# Antibody variants against a DUF2750 protein

The target is a DUF2750 domain-containing protein from Gammaproteobacteria. The antibody Fv studied here sits on a largely helical surface, bordered by short strands and a loop, where acidic and hydrophobic side chains lie close together.

Target sequence: MTTAINPPAVLGEDEDANYQLFLEQVQHTGQVWGLHGEDGWALCPSVEFEETEVFPFWSDERYAAALCTDEWSTYKPKAISLQDFATEWLPGIHEDNAMVGPNWDTEMSGLELEPADMAAALSAD

Starting Fv: VH: QVQLQQSGPRLVRPSQTLSLTCAISGDSLSTNNIAVSWIRQSPSRGLEWLGRTFADGVWDDDYAVSVKSRITVNPDTSRNQFTLQLNSVTPEDTALYYCARRGPGAFFPEKYKIYWGQGTLVTVSS VL: QSALTQPASVSGSPGQSITISCTGTSSDARILDFVSWYQQHPDKAPKVLLYEVSMRPSGVSSRFSGSKSGNTASLTISGLQAEDQADYHCSSGPFIPNAVFGGGTKLTVL

Folding the sequences together gives this model.
């Protein structure tokens, strides 16, 4: 509860904790943050599945901004409303046979989830 | 190669139900995350998105507000097809109806290719 | 619902550049973050020219370019050719086929 109101300034390395923080914060703020550049939205190859891309998203602009360095320096944080995320992004990513990555740390490491699993988690609250 | 073949009547009377079928070849509804969108086109309204339906039922159907009280789309995995039903039609439902699907393989660049059905011109009149 | 407004028609001569506008009617300029442009010749289904404002699919000529500023997205066709005569539709949504379409613009090549 208090973490969603006063989120940490920097994400830790605990992937499950980062995911729980993501769920709490996006429901509190109504916003989801991705990285957007001149070439579109950030996509990363899955480490778990062949020929699969992962769309990373963050629950706070500061978490996304922290990755806008080095190879990602041409990207900027961009907000998506939670309603658009749930009604457009998650089902569209499902159609793309792609995954979602919530609150990846500064090494671009984190969980890879099926869009439907994240949608179910968001609906549970 | 993915192809979408449409079928259905070209003339429907007001107050009846419009029924259109979109059959998919070159891919299987039971093995991929296939969704079909329905789009219609008329001179007065241009292109109008009607909805999107996944064959696997994981996602609730998403329909345009203008038609959601009258539209149903049903997948049929045994026939590898989607059937659109639009109830209580009026002459304002006269349009060229398309089913469409995003390209298979989901990733760039194929995700930006749209496979269209051939279109079905439906006239609603007495 | 928020609409996308396009001019009904534009015209140009071969070799010229023309621009087609697409203006959101919502105060939320984010509707234009995912503008796609479709080209439609008579009796054919629309074809994607651009997605995400300015991205060009494989096989689309570099004569087609896109941009946005504020609440207006633009499609620019340079080096206009006779075969560019068609209807052009803007649309919005992060995935194609998009859920929101503009009214369409008829391009006449003189």
């Amino acid at each position: 509860m208090t973490t969603a109101i006063n989120p940490p300034a920097v994400l830790g390395e605990d992937e499950d904790a980062n995911y729980q923080l993501f769920l709490e914060q996006v429901q509190h703020t109504g916003q989801v943050w991705g990285l957007h550049g001149e070439d579109g939205w950030a996509l990363c190859p899955s480490v778990e599945f062949e020929e699969t891309e992962v769309f990373p998203f963050w629950s706070d602009e500061r978490y996304a901004a922290a990755l806008c360095t080095d190879e990602w320096s041409t990207y900027k944080p961009k907000a998506i409303s939670l309603q658009d995320f749930a009604t457009e992004w998650l089902p569209g990513i499902h159609e793309d046979n792609a995954m979602v990555g919530p609150n990846w740390d500064t090494e671009m490491s984190g969980l890879e989830l099926e869009p439907a699993d994240m949608a179910a988690a968001l609906s549970a609250d | 190669q993915v192809q979408l073949q449409q079928s259905g009547p070209r003339l429907v009377r007001p107050s009846q139900t419009l029924s259109l079928t979109c059959a998919i070849s070159g891919d299987s509804l039971s093995t991929n995350n296939i969704a079909v969108s329905w789009i219609r086109q008329s001179p007065s309204r241009g292109l109008e998105w009607l909805g999107r339906t996944f064959a696997d039922g994981v996602w609730d159907d998403d329909y345009a507000v203008s038609v959601k009280s009258r539209i149903t789309v049903n997948p049929d995995t045994s026939r590898n097809q989607f059937t659109l039903q639009l109830n209580s039609v009026t002459p304002e439902d006269t349009a060229l109806y398309y089913c469409a699907r995003r390209g298979p393989g989901a990733f760039f660049p194929e995700k930006y290719k749209i496979y269209w059905g051939q279109g079905t011109l439906v006239t609603v009149s007495s | 619902q928020s609409a996308l407004t396009q001019p009904a028609s534009v015209s140009g001569s071969p070799g010229q550049s023309i621009t087609i506008s697409c203006t959101g009617t919502s105060s939320d300029a984010r509707i234009l973050d995912f503008v796609s442009w479709y080209q439609q010749h008579p009796d054919k289904a629309p074809k994607v020219l651009l997605y995400e404002v300015s991205m060009r699919p494989s096989g689309v000529s570099s004569r087609f370019s896109g941009s946005k500023s504020g609440n207006t997205a633009s499609l620019t066709i340079s080096g206009l050719q006779a075969e560019d005569q068609a209807d052009y539709h803007c649309s919005s949504g992060p995935f194609i086929p998009n859920a929101v379409f503009g009214g369409g613009t008829k391009l006449t090549v003189l």

All structures are modeled, and every effect on binding is a computed estimate that no experiment has tested. Antibody residues are marked HC (heavy chain) or LC (light chain), and unmarked residues belong to the target. Numbering is sequential along each chain. Each design is built from, and compared with, the incumbent, meaning the best design so far.

## HC Arg102Gln/HC Phe107Tyr/LC Phe95Val

Q: What happens when both CDR3 loops change together?

A: Predicted affinity is far lower. In the starting Fv, HC Arg102 forms salt bridges with Glu95 and Asp96, HC Phe107 grazes Asp96, and LC Phe95 rests against Gly92. The variant has no reliable modeled placement. Losing the positive charge is a plausible cause, but the three mutations cannot be separated.

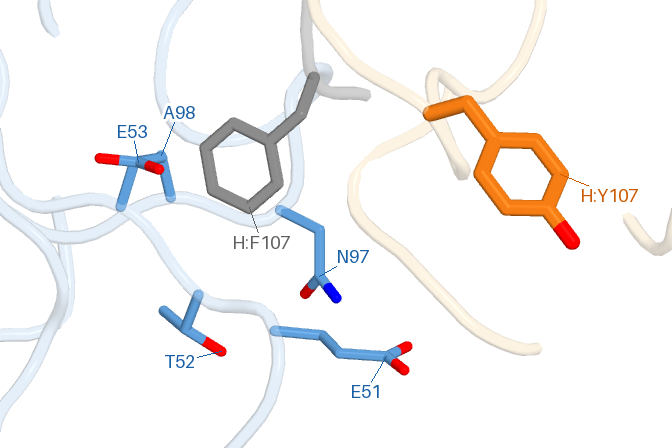
HC Phe107Tyr is overlaid on the earlier pose near Glu51, Glu53 and Asn97, with the old side chain gray, the new one orange and target residues blue. Dashes in these pictures mark polar contacts in a single prediction; some don't hold up in repeat predictions, and the text doesn't count them.

## HC Arg102Tyr

Q: How does tyrosine compare with arginine at this CDR-H3 position?

A: It is predicted to destabilize the complex greatly. Tyrosine can hydrogen-bond but cannot form salt bridges with Glu95 and Asp96, and no dependable binding arrangement emerges. This single mutation suggests that the acidic pair needs a positive partner.

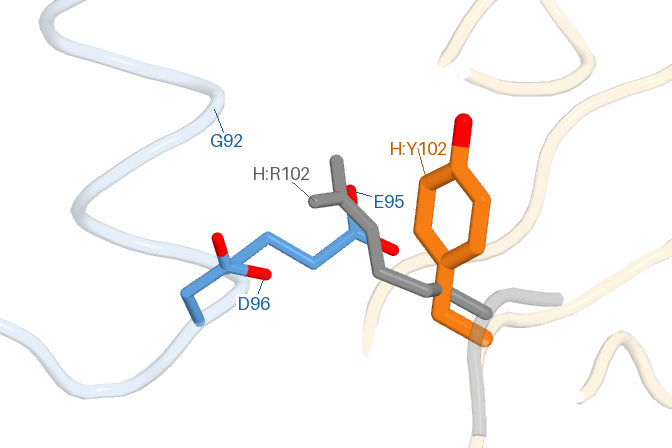
HC Arg102Tyr is superimposed on the earlier pose beside Gly92, Glu95 and Asp96.

## LC Glu52Phe

Q: What follows when an acid in CDR-L2 becomes aromatic?

A: Predicted affinity falls sharply. LC Glu52 lies against Trp41, which might seem a natural partner for phenylalanine, yet the variant cannot be placed with confidence. That packing contact alone does not explain the loss, though glutamate's charge or polarity may matter.

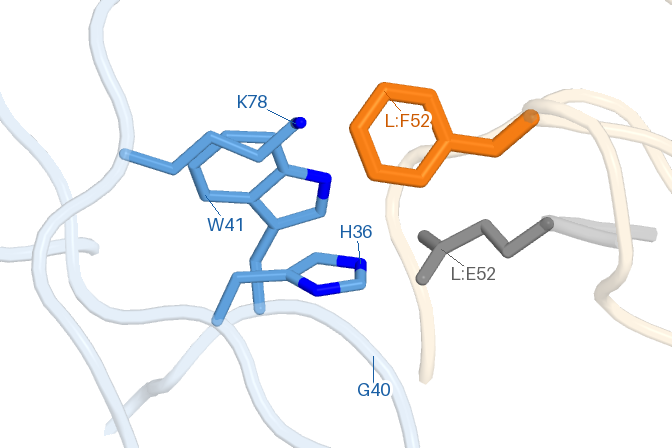
LC Glu52Phe appears with His36, Gly40, Trp41 and Lys78.

## HC Phe108Gln

Q: What does trading a CDR-H3 ring for a polar amide do?

A: The trade is predicted to stabilize the complex. The phenylalanine has no consistent partner, whereas glutamine lightly touches Asp39 and Leu43, and neighboring HC Phe107 now packs against Trp41. An amide may suit this acidic loop better and let CDR-H3 settle. This design becomes the incumbent.

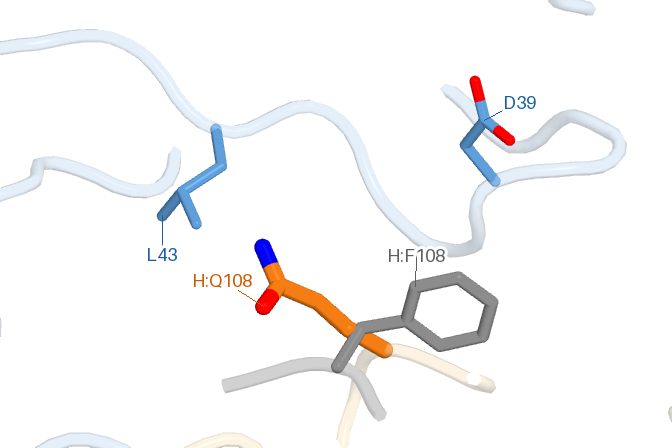
HC Phe108Gln is shown near Asp39 and Leu43, with the earlier binder laid onto the variant's pose.

## HC Arg102Ser/HC Gly105Tyr/LC Met55Leu

Q: How do two CDR-H3 mutations fare alongside one in CDR-L2?

A: The modeled complex is much less stable. In the incumbent, HC Arg102 hydrogen-bonds to the Gly92 backbone besides bridging the acidic pair, the HC Gly105 backbone bonds to Asp96, and LC Met55 skims His36 and the following loop. The variant has no trustworthy pose. Lost charge and added bulk at the glycine could both contribute.

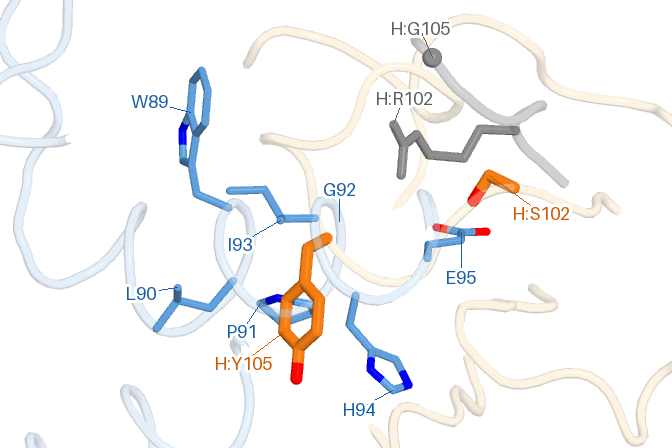
HC Arg102Ser/HC Gly105Tyr is overlaid on the earlier pose along Trp89 through Glu95.

## HC Asn32Arg/HC Phe54Val/HC Arg102Trp

Q: What results from one mutation in each heavy-chain CDR?

A: Predicted affinity is lower. HC Trp102 only brushes Glu95, without the salt bridges, and HC Val54 gives up the ring's packing against Pro91 and His94. HC Arg32, like the asparagine before it, hardly reaches Asn97, so it seems no substitute for the lost arginine. HC Arg52 also loses a salt bridge to Glu88.

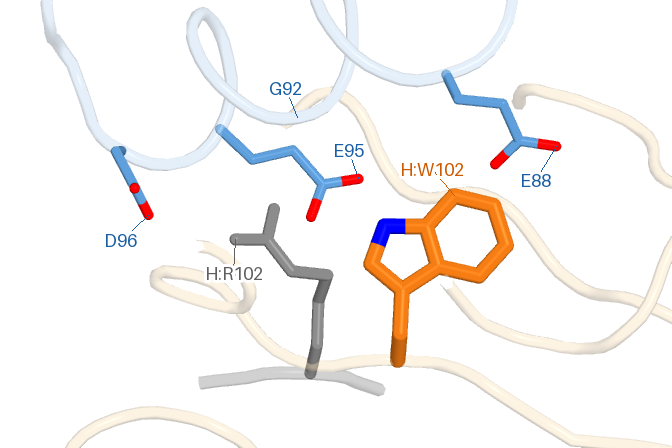
HC Arg102Trp is drawn with Glu88, Gly92, Glu95 and Asp96.

## LC Pro97Ser

Q: What is the effect of replacing this CDR-L3 proline with serine?

A: Predicted affinity is higher. Proline makes no lasting contact, while serine hydrogen-bonds to Glu88, plausibly because it brings a donor that proline lacks. Elsewhere, HC Phe107 gains a backbone-to-backbone hydrogen bond with Trp41 and packs against Asp96, and HC Asp62 no longer sits near the like-charged Glu88. The mutation joins HC Phe108Gln in the incumbent.

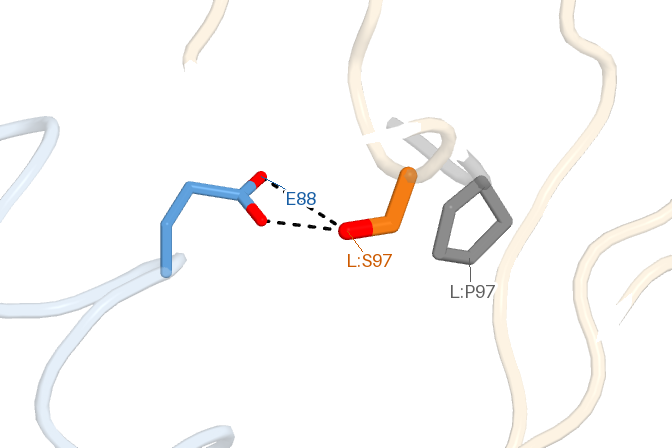
LC Pro97Ser is shown beside Glu88.

## HC Arg102Ile

Q: How does a branched hydrophobic side chain perform here?

A: It is predicted to destabilize the complex. The arginine's contacts with Gly92, Glu95 and Asp96 disappear, and the antibody adopts a different pose with isoleucine against Gln83. The arginine therefore seems to help position the whole Fv.

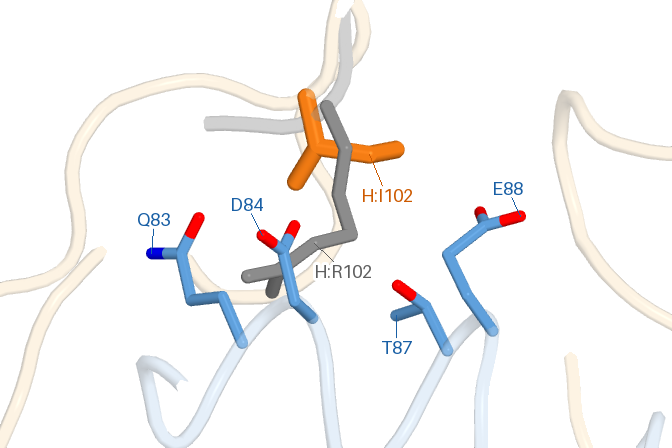
HC Arg102Ile appears near Gln83, Asp84, Thr87 and Glu88, with the earlier binder laid onto the variant's pose.

## LC Glu52Lys

Q: What does reversing this CDR-L2 charge do?

A: A large drop in affinity is predicted. In the current incumbent, LC Glu52 hydrogen-bonds to His36 and Trp41 and forms a salt bridge with Lys78. Lysine keeps only a glancing contact with Trp41 and is probably repelled by Lys78. Gains elsewhere, including a salt bridge from LC Arg30 to Asp84, do not compensate. A need for an acidic hydrogen-bond acceptor would also account for the phenylalanine result.

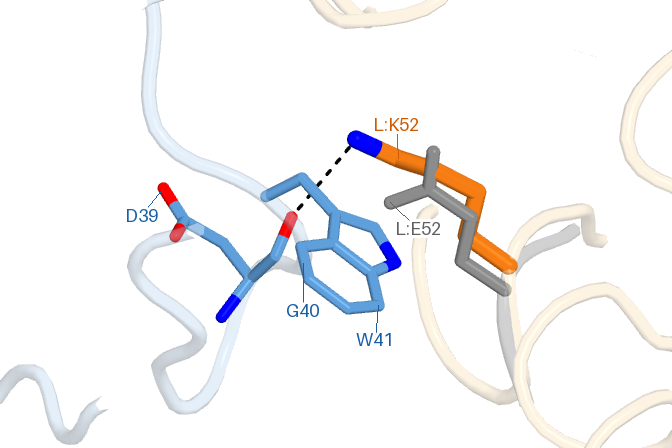
LC Glu52Lys is seen with Asp39, Gly40 and Trp41, with the earlier binder fitted to the variant's pose.

## HC Ala35Val/HC Phe107Asp/LC Pro94Gly

Q: What happens when a CDR-H3 ring becomes an acid, along with mutations in CDR-H1 and CDR-L3?

A: The combination is predicted to destabilize the complex severely. HC Phe107 nestles among Trp41, Phe55, Trp89, Gly92, Ile93 and Asp96, a mostly hydrophobic pocket that should disfavor aspartate. The pose changes, and HC Asp107 finds no stable partner. The HC Ala35 backbone bond to Glu95 and the LC Pro94 packing against Glu88 and Trp89 also vanish, so no single mutation can be blamed.

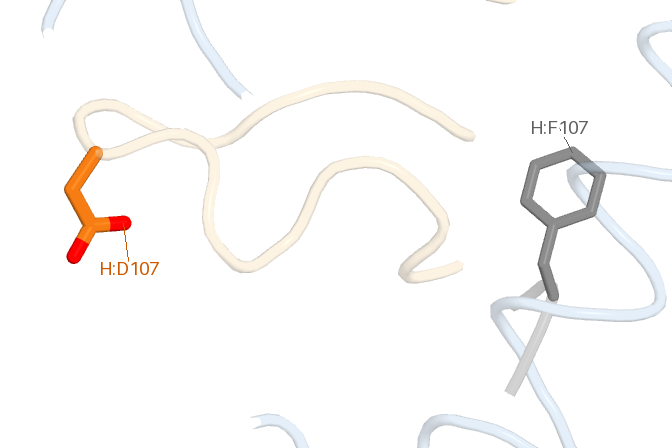
HC Phe107Asp is shown with the earlier binder laid onto the variant's pose and no target residue near enough to draw.

## HC Thr31Ser

Q: What does removing a methyl group in CDR-H1 do?

A: Predicted affinity is essentially unchanged. Neither residue engages the target consistently. The HC Ala35 backbone bond to Glu95 is lost at no evident cost, and the incumbent stays.

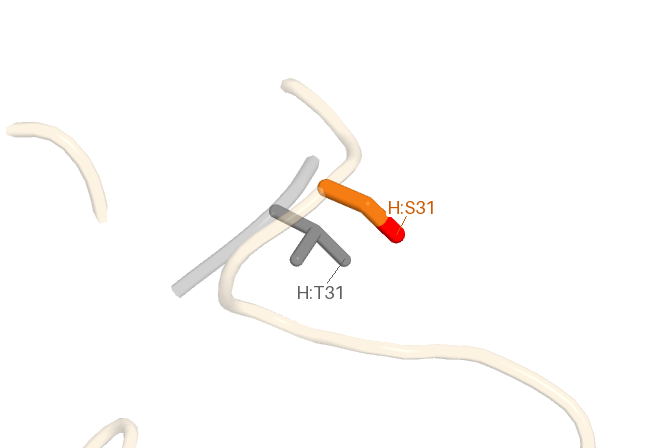
HC Thr31Ser is shown with no target residue in drawing range.

## HC Gly105Asn/LC Asp33Tyr/LC Glu52Met

Q: What comes of replacing a CDR-H3 glycine and two light-chain acids?

A: Computed affinity is far lower. HC Asn105 lacks the glycine's backbone bond to Asp96, and the antibody sits differently. LC Met52 leaves the glutamate's polar partners for Ala86, Ala119 and Leu122, while LC Tyr33 meets Ala120 instead of grazing Lys78 as the aspartate does. This fits the other LC Glu52 replacements, although any of the three mutations may contribute.

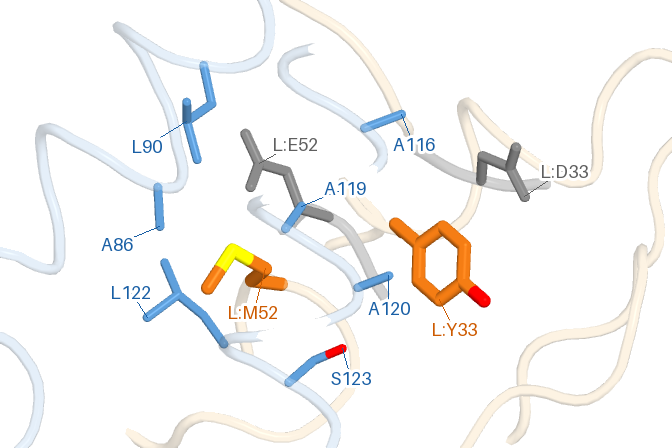
LC Glu52Met/LC Asp33Tyr appears near Ala86, Ala119, Ala120 and Leu122, with the earlier binder laid onto the variant's pose.

## HC Thr31Ser/HC Asn33Lys/LC Asn98His

Q: How do three polar substitutions across CDR-H1 and CDR-L3 fare?

A: Together they are predicted to stabilize the complex. HC Lys33 keeps the packing against His94 and Glu95, and exchanges a hydrogen bond to the His94 backbone for bonding and packing with Asn97. LC His98 hydrogen-bonds to Glu88, which the asparagine only brushes. HC Ser31 has no steady contact and is neutral alone, so the gain probably comes from the longer reach of one or both other residues. All three are carried forward.

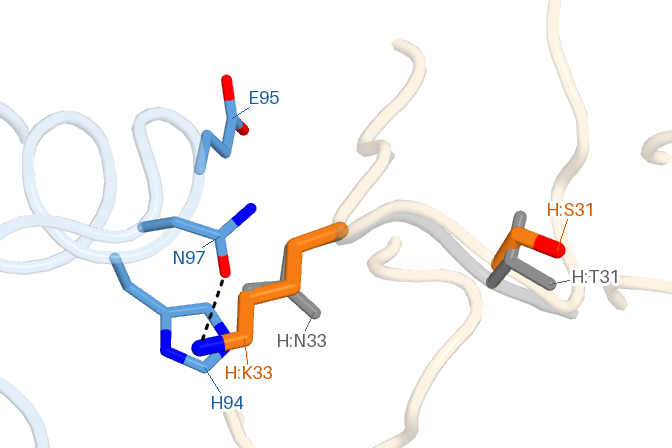
HC Asn33Lys/HC Thr31Ser is drawn with His94, Glu95 and Asn97.

## HC Val58Gly/HC Gly105Lys/HC Phe107Met

Q: What if CDR-H2 loses a side chain while CDR-H3 takes two flexible ones?

A: Predicted affinity declines. HC Met107 keeps the backbone bond to Trp41 and the hydrophobic contacts, but no longer packs against Gly92 or Asp96. HC Lys105 loses the backbone bond to Asp96 and scarcely touches it despite their opposite charges. HC Gly58 retains little of valine's contact with His94. Each loss may play a part.

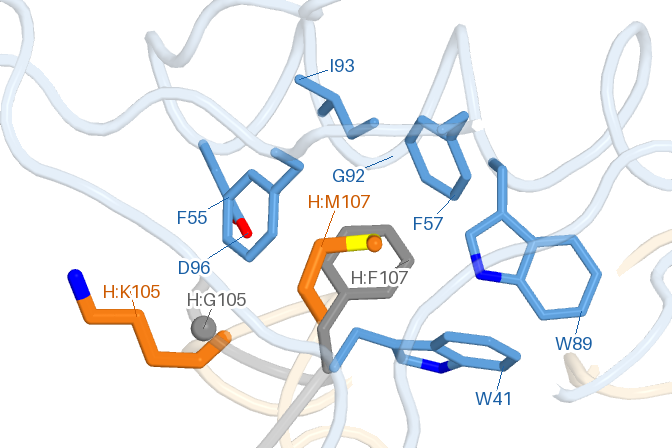
HC Phe107Met/HC Gly105Lys is shown among Trp41, Phe55, Trp89, Ile93 and Asp96.

## HC Phe107Leu/LC Leu32Ser/LC Phe34Tyr

Q: How does leucine in CDR-H3 combine with two CDR-L1 mutations?

A: The complex is predicted to be less stable. HC Leu107 reaches the hydrophobic residues but loses the Trp41 backbone bond and the Gly92 and Asp96 packing. LC Tyr34 keeps Trp89 while releasing Trp41 and Lys78, and LC Glu52 loses its hydrogen bond to Trp41. LC position 32 has no lasting contact either way. A looser fit around Trp41 is a likely cause.

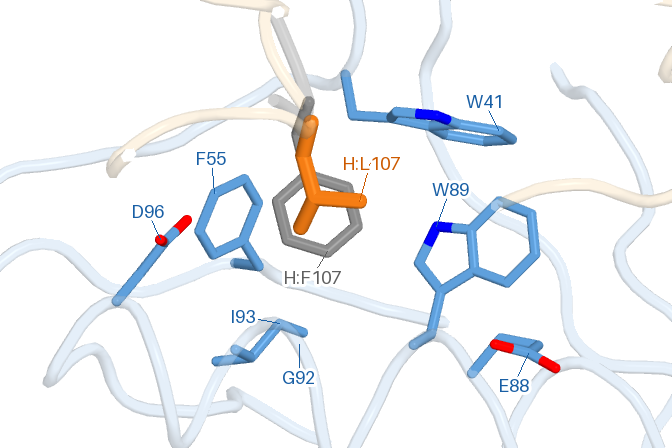
HC Phe107Leu appears with Trp41, Phe55, Trp89, Ile93 and Asp96.

## The resulting Fv and the target's preferences

The best design carries HC Thr31Ser/HC Asn33Lys/HC Phe108Gln/LC Pro97Ser/LC Asn98His, and its predicted affinity is far higher than that of the starting Fv.

Final Fv: VH: QVQLQQSGPRLVRPSQTLSLTCAISGDSLSSNKIAVSWIRQSPSRGLEWLGRTFADGVWDDDYAVSVKSRITVNPDTSRNQFTLQLNSVTPEDTALYYCARRGPGAFQPEKYKIYWGQGTLVTVSS VL: QSALTQPASVSGSPGQSITISCTGTSSDARILDFVSWYQQHPDKAPKVLLYEVSMRPSGVSSRFSGSKSGNTASLTISGLQAEDQADYHCSSGPFISHAVFGGGTKLTVL

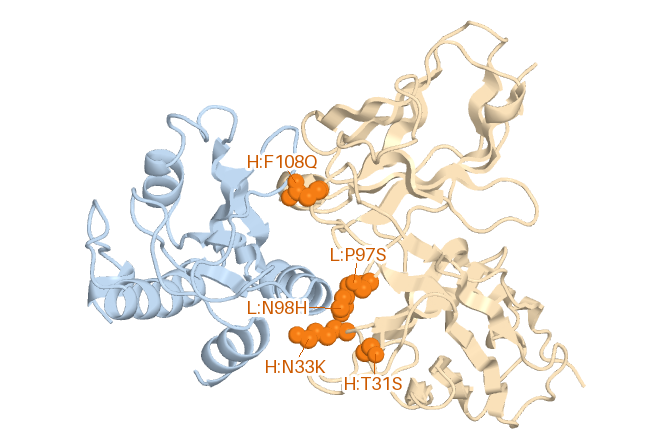
The whole final complex shows the target in pale blue, the binder in pale orange and side chains that differ from the start as orange spheres.

The predictions favor two charged anchors: arginine at HC 102 for Glu95 and Asp96, and glutamate at LC 52 for His36, Trp41 and Lys78. They also favor phenylalanine at HC 107 in the hydrophobic pocket and glycine at HC 105, though that evidence comes only from combined mutations. HC Phe54, HC Trp59 and LC Phe34 supply further aromatic packing, but none is tested alone.

Around this core, the models prefer hydrogen-bond donors: glutamine at HC 108, which bonds to the Trp41 backbone in the final complex, and serine at LC 97 for Glu88. Histidine at LC 98, also facing Glu88, and lysine at HC 33, facing Asn97, are supported only jointly.

The predictions argue against removing either anchor's charge, even for a side chain that offers more hydrophobic surface. More tentatively, they disfavor replacing HC Phe107 or adding bulk at HC Gly105.